Changes to a minibinder against a putative tRNA methyltransferase

The target was a putative tRNA (cytidine(34)-2'-O)-methyltransferase from a Tissierellia bacterium, and the binder was a helical protein of 93 residues.

Target sequence: MHLVLFEPRIPQNTGNISRSCVLTGAKLHLIEPLGFSLAESHLKRSGLDYWPHLLLEVHPSLNDFLSAYVNESIYLVTSKAEKSFWEEQYPEDVFFLFGREDSGVPMSIHERFIDHRIKIPMPGAMNDRSLNLSNSASIVLYEALRQRIGNRER

Starting binder sequence: SPKDFVRENADAFREASRQLLALAQTPEGAKITRHEREAAEAFLALEERRRRNRRSNGASDEEAEELEEDIAYPGFLLLNSRVFRPLLEAVLQ

In silico complex, binder last:
């Protein structure tokens, strides 16, 4: 499993997601520019003893990422999707792409992935329509993990 | 472990970090990311502090261990760089 953050802005989200990646065995991909410095110790602080086990790759741009992984199954996680994340069957090497915390992904990316978009349904009341990025990442990673474990137990 | 590998090969990491930063000054280095440059800079700064402390015998055991942990993290970031790894391998030969 792979988790991809497009231009992440908030270091605490990346730190929390790094922990989820270690615990699920997912590889973390970060697409520059980031809104923070990785070399600063805050990622270390958020990861405590987890960062030595993190599988990490940092990409100069989205195009560099897409060129390196051209034949992979990539799903854009967005509230604009019609299909819920639990309605899709994921291959073992699936990639989940998340947008910026403040602005998501550019429209051209929505168009590129129009047939491979998934959403996390939020049927509850209230005005804040977006889950925190780290919560969203964990929900989707654990659904993919549930499918992987369920398939092996058959 | 990544921590042990960085510690055991600190001189090689220091040299490879210098080479990465030199490469970043060339057109061939256009693919080096900002975060790769920052990780190399952080490693070199902390490694220089560690070398000074060893020469002066001026750090407590707790300070020395904390510094080793602080050095290991930018070393880990560098280990995950596709540009840094070949440089490191060449230095280790």
């Amino acid at each position: 499993m792979h988790l991809v953050l497009f231009e992440p802005r908030i270091p605490q989200n990346t730190g929390n997601i790094s922990r989820s990646c270690v615990l699920t065995g997912a590889k973390l991909h970060l697409i520059e520019p980031l809104g923070f410095s990785l070399a600063e110790s805050h990622l270390k602080r958020s990861g405590l003893d987890y960062w030595p086990h993190l599988l990490l790759e940092v990409h100069p741009s989205l195009n560099d990422f897409l060129s390196a992984y051209v034949n992979e199954s990539i799903y854009l996680v967005t509230s604009k999707a019609e299909k819920s994340f639990w309605e899709e069957q994921y291959p073992e090497d699936v990639f989940f792409l998340f947008g910026r915390e403040d602005s998501g992904v550019p429209m051209s990316i929505h168009e590129r992935f129009i047939d491979h978009r998934i959403k996390i349904p939020m049927p509850g009341a209230m005005n804040d329509r977006s889950l925190n990025l780290s919560n969203s990442a964990s929900i989707v990673l654990y659904e993919a993990l549930r499918q992987r474990i369920g398939n092996r137990e058959r | 472990s990544p921590k042990d590998f960085v510690r055991e090969n600190a001189d090689a990491f220091r040299e490879a970090s210098r080479q990465l930063l030199a490469l970043a000054q060339t057109p061939e280095g256009a693919k080096i990311t900002r975060h790769e440059r920052e990780a190399a800079e952080a490693f070199l700064a902390l490694e220089e502090r560690r070398r000074r402390n060893r020469r002066s015998n001026g750090a407590s055991d707790e300070e020395a261990e904390e510094l080793e942990e602080d050095i290991a993290y930018p070393g880990f970031l560098l280990l995950n760089s596709r540009v840094f790894r070949p440089l490191l391998e060449a230095v280790l030969q």

The site on the target ran from a loop bearing Glu32, Ser37, Leu38 and Ala39, through helical turns holding Lys44, Trp51 and Pro52, to a strand including Leu56, Glu57 and Val58. The binder's first helix began beside Trp51 and Pro52, its second met the loop, and its third lay across the middle. All structures and outcomes here were computed, and none was checked by experiment.

The first variant, K3V, was predicted to be neutral for binding. Lys3, in the binder's first helix, had rested against the target's Trp51 and Pro52. The shorter valine reached only Trp51, suggesting that the Pro52 contact was dispensable. The starting design remained the running best.

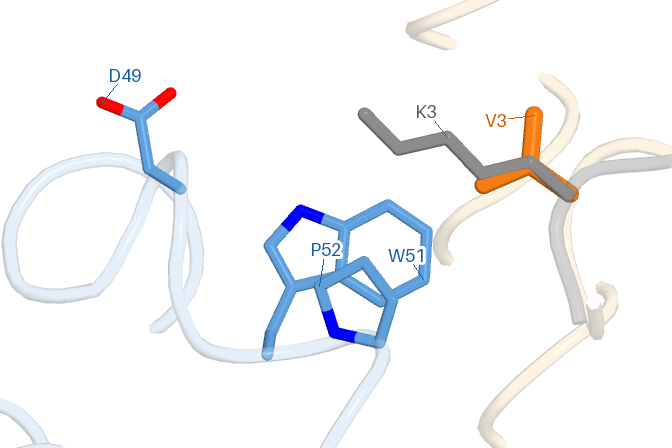
K3V near target Asp49, Trp51 and Pro52, with the old side chain gray, the new one orange and target residues blue. Dashes in these pictures mark polar contacts in a single prediction; the text goes by what most predictions agree on, which may be fewer bonds.

Note on E38T with N80Y: predicted binding fell sharply. In the binder's second helix, Glu38 had hydrogen-bonded to target Ser37, while Asn80 in the third had touched target Leu56. The variant could not be placed reliably on the target, so its contacts were unknown. Threonine may have been too short or tyrosine too bulky, but neither change could be blamed alone. Both were dropped.

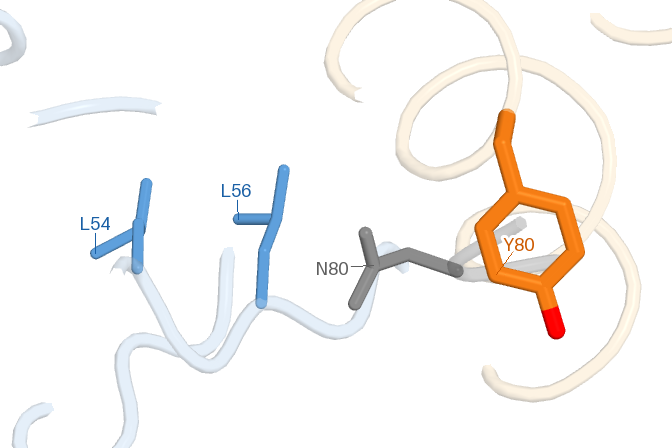
N80Y near target Leu54 and Leu56, with the variant laid onto the earlier design's pose.

F76V in the binder was expected to lower affinity for the target. Phe76, in the third helix, had spanned the target's Trp51 and Leu54, whereas valine met only Trp51. Binder Lys3 and Ala72 also left that tryptophan, although new contacts formed elsewhere. Thinner coverage of this hydrophobic patch may have mattered in this design, and phenylalanine stayed.

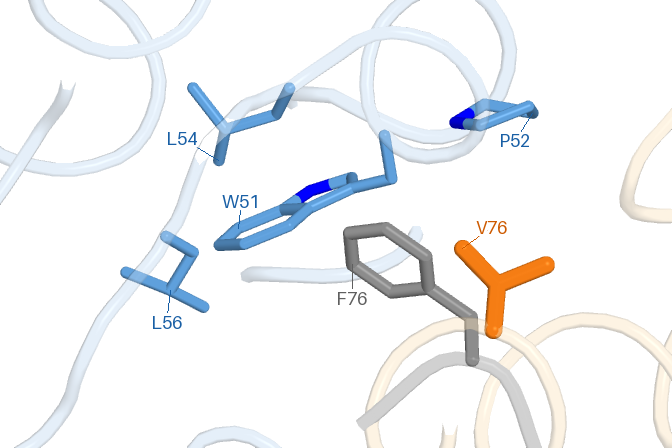
F76V near target Trp51, Pro52, Leu54 and Leu56.

H35S was expected to strengthen the complex with the target. His35, in the binder's second helix, had made a backbone hydrogen bond to target Glu32 and leaned on Leu38. Serine kept both and added a second hydrogen bond to Glu32. Next door, binder Arg34 gained its own backbone bond to Glu32, and Thr33 reached target Val58. A small hydroxyl side chain probably let this end of the helix settle around the carboxylate. This variant became the running best.

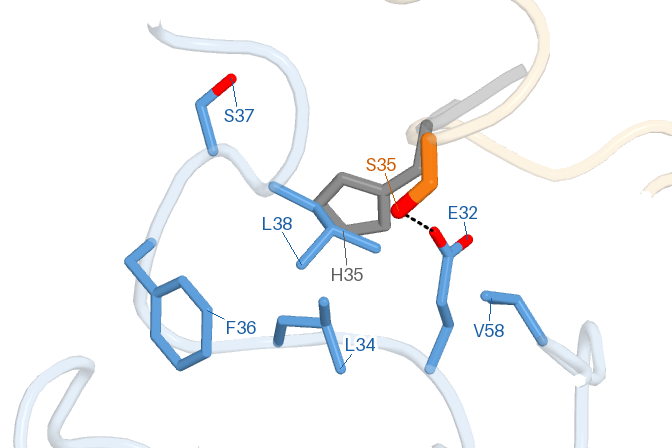
H35S near target Glu32, Leu34, Phe36, Ser37, Leu38 and Val58.

K3M together with R34F was neutral for predicted binding. Methionine only grazed the target's Trp51, giving up most of the lysine's packing. Phenylalanine at binder position 34 preserved the bond to target Glu32, as suited an interaction made through the backbone. Neither change was carried forward.

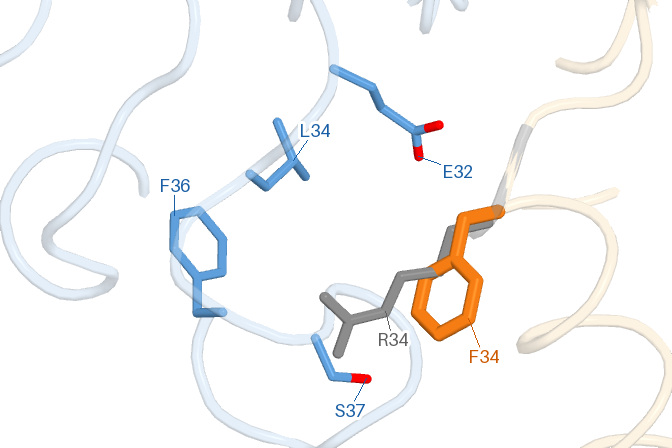
R34F near target Glu32, Leu34, Phe36 and Ser37.

K3V was tried again, now alongside Ser35, and predicted binding stayed put. This time valine kept the target's Pro52 and lost Trp51, the reverse of its earlier arrangement. Neither contact appeared essential from this position, and the running best retained lysine.

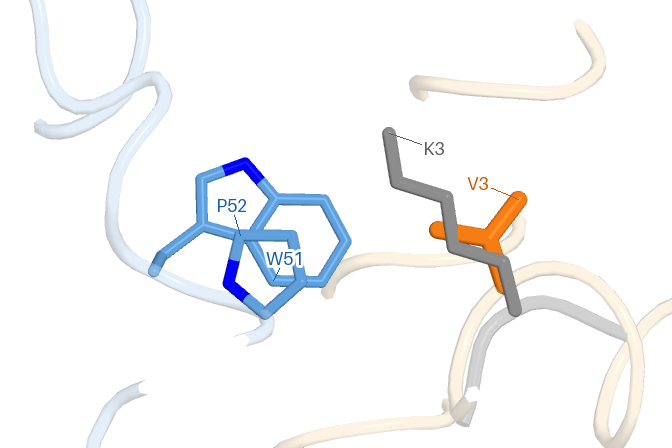
K3V beside target Trp51 and Pro52.

F76V, made in the Ser35 binder, was expected to leave affinity for the target roughly intact. Valine again held target Trp51 and lost Leu54, so that loss could not by itself explain the earlier penalty. A firmer hold at Glu32 might have made the design more tolerant, though the contacts did not settle this. The change was set aside.

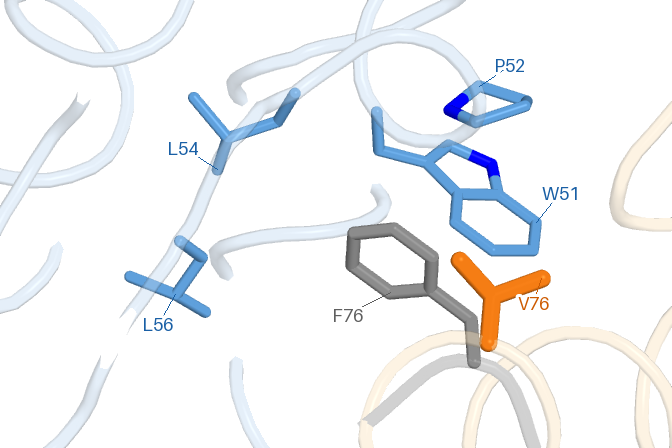
F76V beside target Trp51, Pro52, Leu54 and Leu56.

Y73H was expected to leave the complex with the target essentially unchanged. Tyr73, in the binder's third helix, had hydrogen-bonded to the backbone of target Leu38 and lain against Ala39 and Trp51. Histidine reproduced all three interactions, apparently because it too offered a flat ring with a hydrogen-bond donor. Tyrosine stayed in the running best.

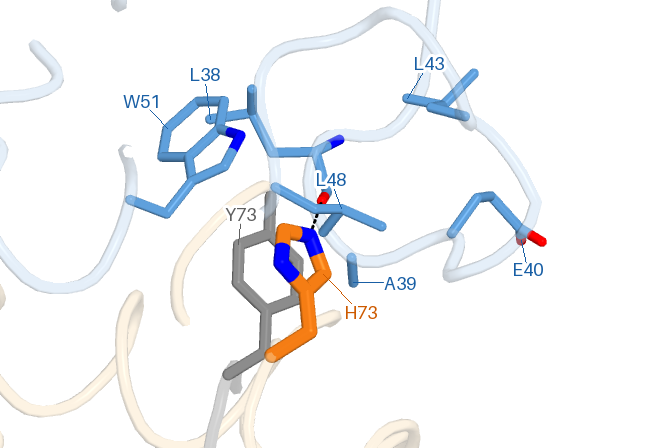
Y73H near target Leu38, Ala39, Glu40, Leu43, Leu48 and Trp51.

The pair T33R and Y73W was predicted to be strongly unfavorable for binding. Thr33, in the loop before the binder's second helix, had nestled against target Glu32, Val58 and Pro60. Arginine traded the Val58 packing for a hydrogen bond to that residue's backbone. Tryptophan kept the tyrosine's contacts and added target Leu43 and Leu48. However, binder Arg34 lost its bond to Glu32 and Ser35 left target Leu38. The added bulk may have displaced the second helix, but the two changes were not separated, and both were discarded.

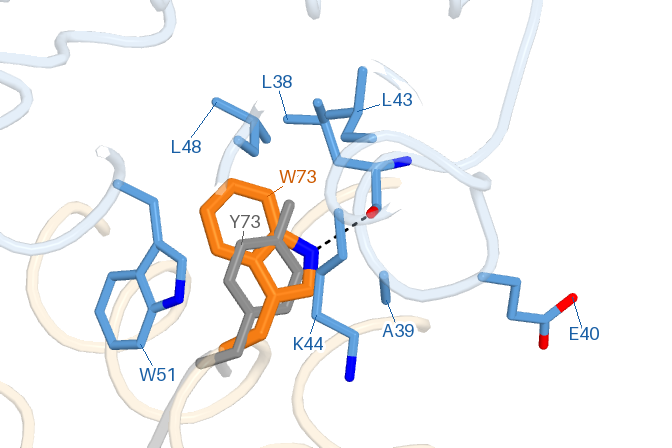
Y73W near target Leu38, Ala39, Glu40, Leu43, Lys44, Leu48 and Trp51.

Note on A39Y: modelled binding went down. The binder's Ala39, in the second helix, had only brushed the target's own Ala39. Tyrosine lay against target Leu38 instead, while binder Ser35 lost that leucine and Lys3 and Ala72 lost Trp51. The same three losses had been tolerated with Y73H, so the contacts explained little; the large, rigid ring may simply have fitted poorly. It was not kept.

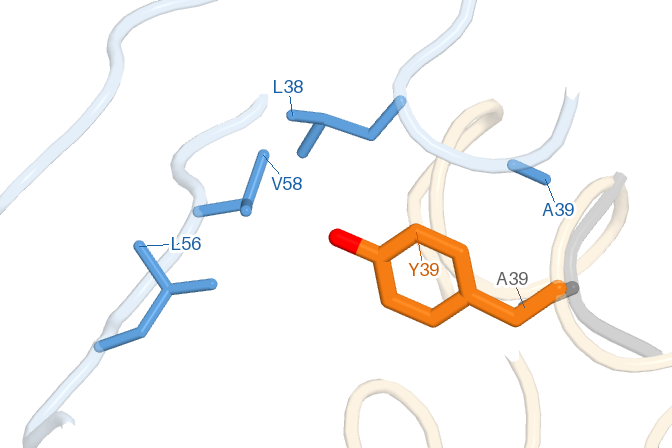
A39Y near target Leu38, Ala39, Leu56 and Val58.

R34Q with N80Q in the binder was expected to raise affinity for the target. Gln34 maintained the backbone bond to target Glu32, and Gln80 touched Leu56 as asparagine had. Elsewhere, binder Phe76 gained target Pro52, Ala72 left Trp51, and Arg82 came near the similarly charged target Lys27. These shifts gave no clear reason for the gain, and neither glutamine could take the credit alone. Both entered the running best.

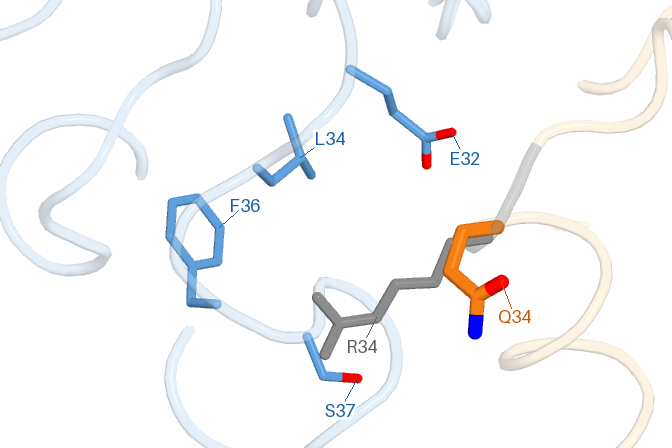
R34Q near target Glu32, Leu34, Phe36 and Ser37.

K3V, added to this design, was expected to leave the complex about as stable as before. Binder Lys3 now touched only the target's Trp51, and valine did likewise. This position seemed to need neither length nor positive charge. The running best was unchanged.

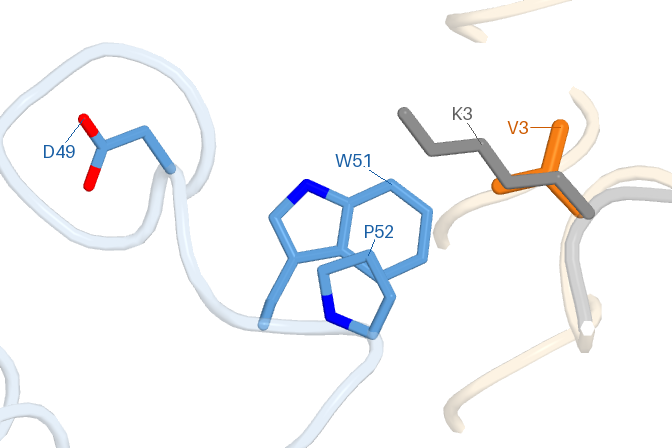
K3V beside target Asp49, Trp51 and Pro52.

P2R combined with F76V was computed to be neutral for binding. Near the binder's amino terminus, arginine replaced the proline's packing on target Pro52 with hydrogen bonds to the backbone of Pro52 and Leu54. Val76 kept only Trp51, losing Pro52 and Leu54, while binder Gln80 gained bonds to the backbone of target Leu54 and Leu56. The polar gains may have offset lost packing, but F76V had already been tolerated without arginine. Neither change was retained.

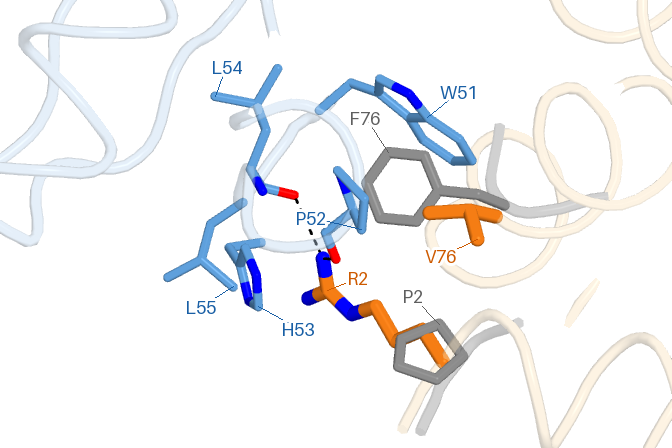
F76V and P2R near target Trp51, Pro52, His53, Leu54 and Leu55.

Note on R82N: predicted binding held about level. Arg82, in a binder loop after the third helix, had formed a salt bridge with target Glu57 and a hydrogen bond with Tyr69, but had also sat near Lys27. Asparagine gave up both bonds and hardly reached Glu57. Relief of the repulsion from Lys27 may have balanced those losses. Arginine stayed.

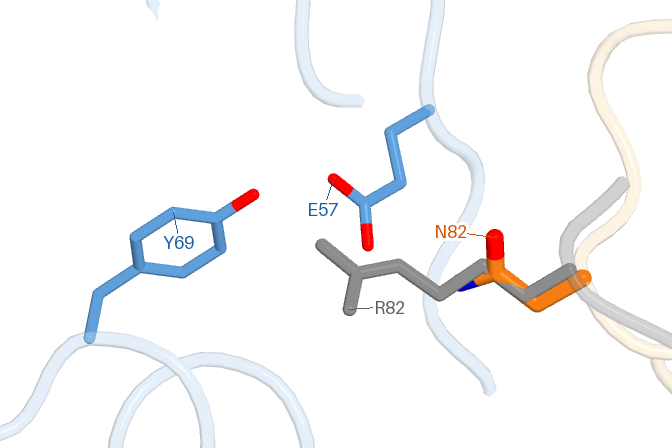
R82N near target Glu57 and Tyr69.

S35H in the binder was expected to lower affinity for the target substantially. The restored histidine kept the backbone bond to target Glu32 and pressed against Leu38 and Val58, but the serine's additional hydrogen bond to Glu32 disappeared. Together with the earlier H35S result, this suggested that a small, well-placed donor was worth more here than extra packing. Serine was retained.

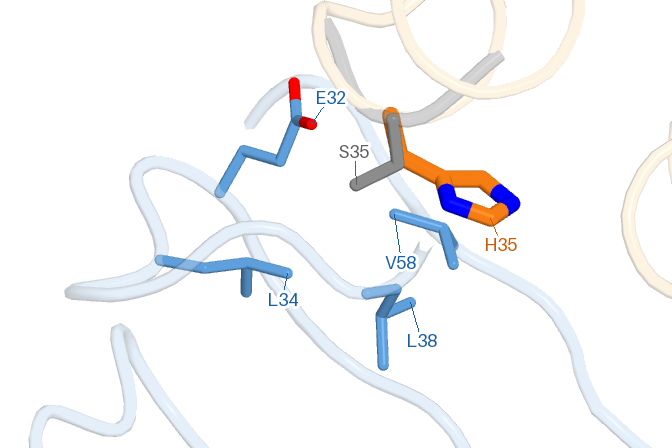
S35H near target Glu32, Leu34, Leu38 and Val58.

A39L was expected to strengthen the complex with the target. Where the binder's alanine had made only glancing contact, leucine covered both target Leu38 and Ala39. Binder Gln80 also bonded to the backbone of target Leu54 and Leu56, although Tyr73, Phe76 and Leu77 each lost a packing partner. Tyrosine at position 39 had reached only Leu38, so a smaller, more flexible hydrocarbon chain probably matched this nonpolar surface more closely. This variant became the running best.

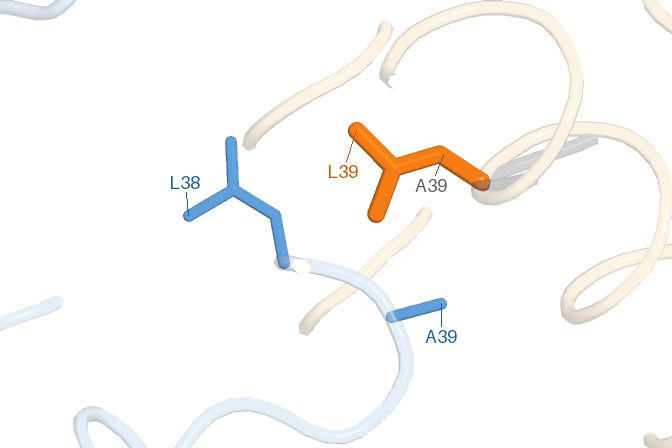
A39L beside target Leu38 and Ala39.

That design was the best overall. It carried R34Q, H35S, A39L and N80Q, and was predicted to bind far better than the starting design, with a confidently modelled interface.

Final binder sequence: SPKDFVRENADAFREASRQLLALAQTPEGAKITQSERELAEAFLALEERRRRNRRSNGASDEEAEELEEDIAYPGFLLLQSRVFRPLLEAVLQ

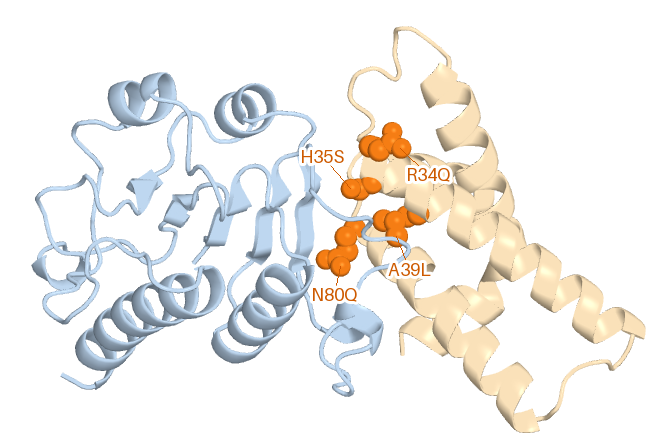
The whole final complex, with the target pale blue, the binder pale orange and side chains differing from the start as orange spheres.

The predictions favored a binder that held the target's Glu32 through the backbone of positions 34 and 35, with a small hydroxyl side chain at 35 and a medium aliphatic one at 39 over target Leu38 and Ala39. Glutamines at binder positions 34 and 80 were favored as a pair, the latter ending up bonded to the backbone of target Leu54 and Leu56. Binder position 73 suited a ring able to donate a hydrogen bond to the target's Leu38 backbone while touching Trp51. Phenylalanine at 76 was the safer cover for Trp51, although valine was tolerated in later designs. Binder Glu38 and Asp70 paired with target Ser37 and Lys44 in the final model but were never varied alone, while positions 3 and 82 accepted the replacements tried. The predictions argued against histidine at 35, tyrosine at 39, and the combinations E38T with N80Y and T33R with Y73W.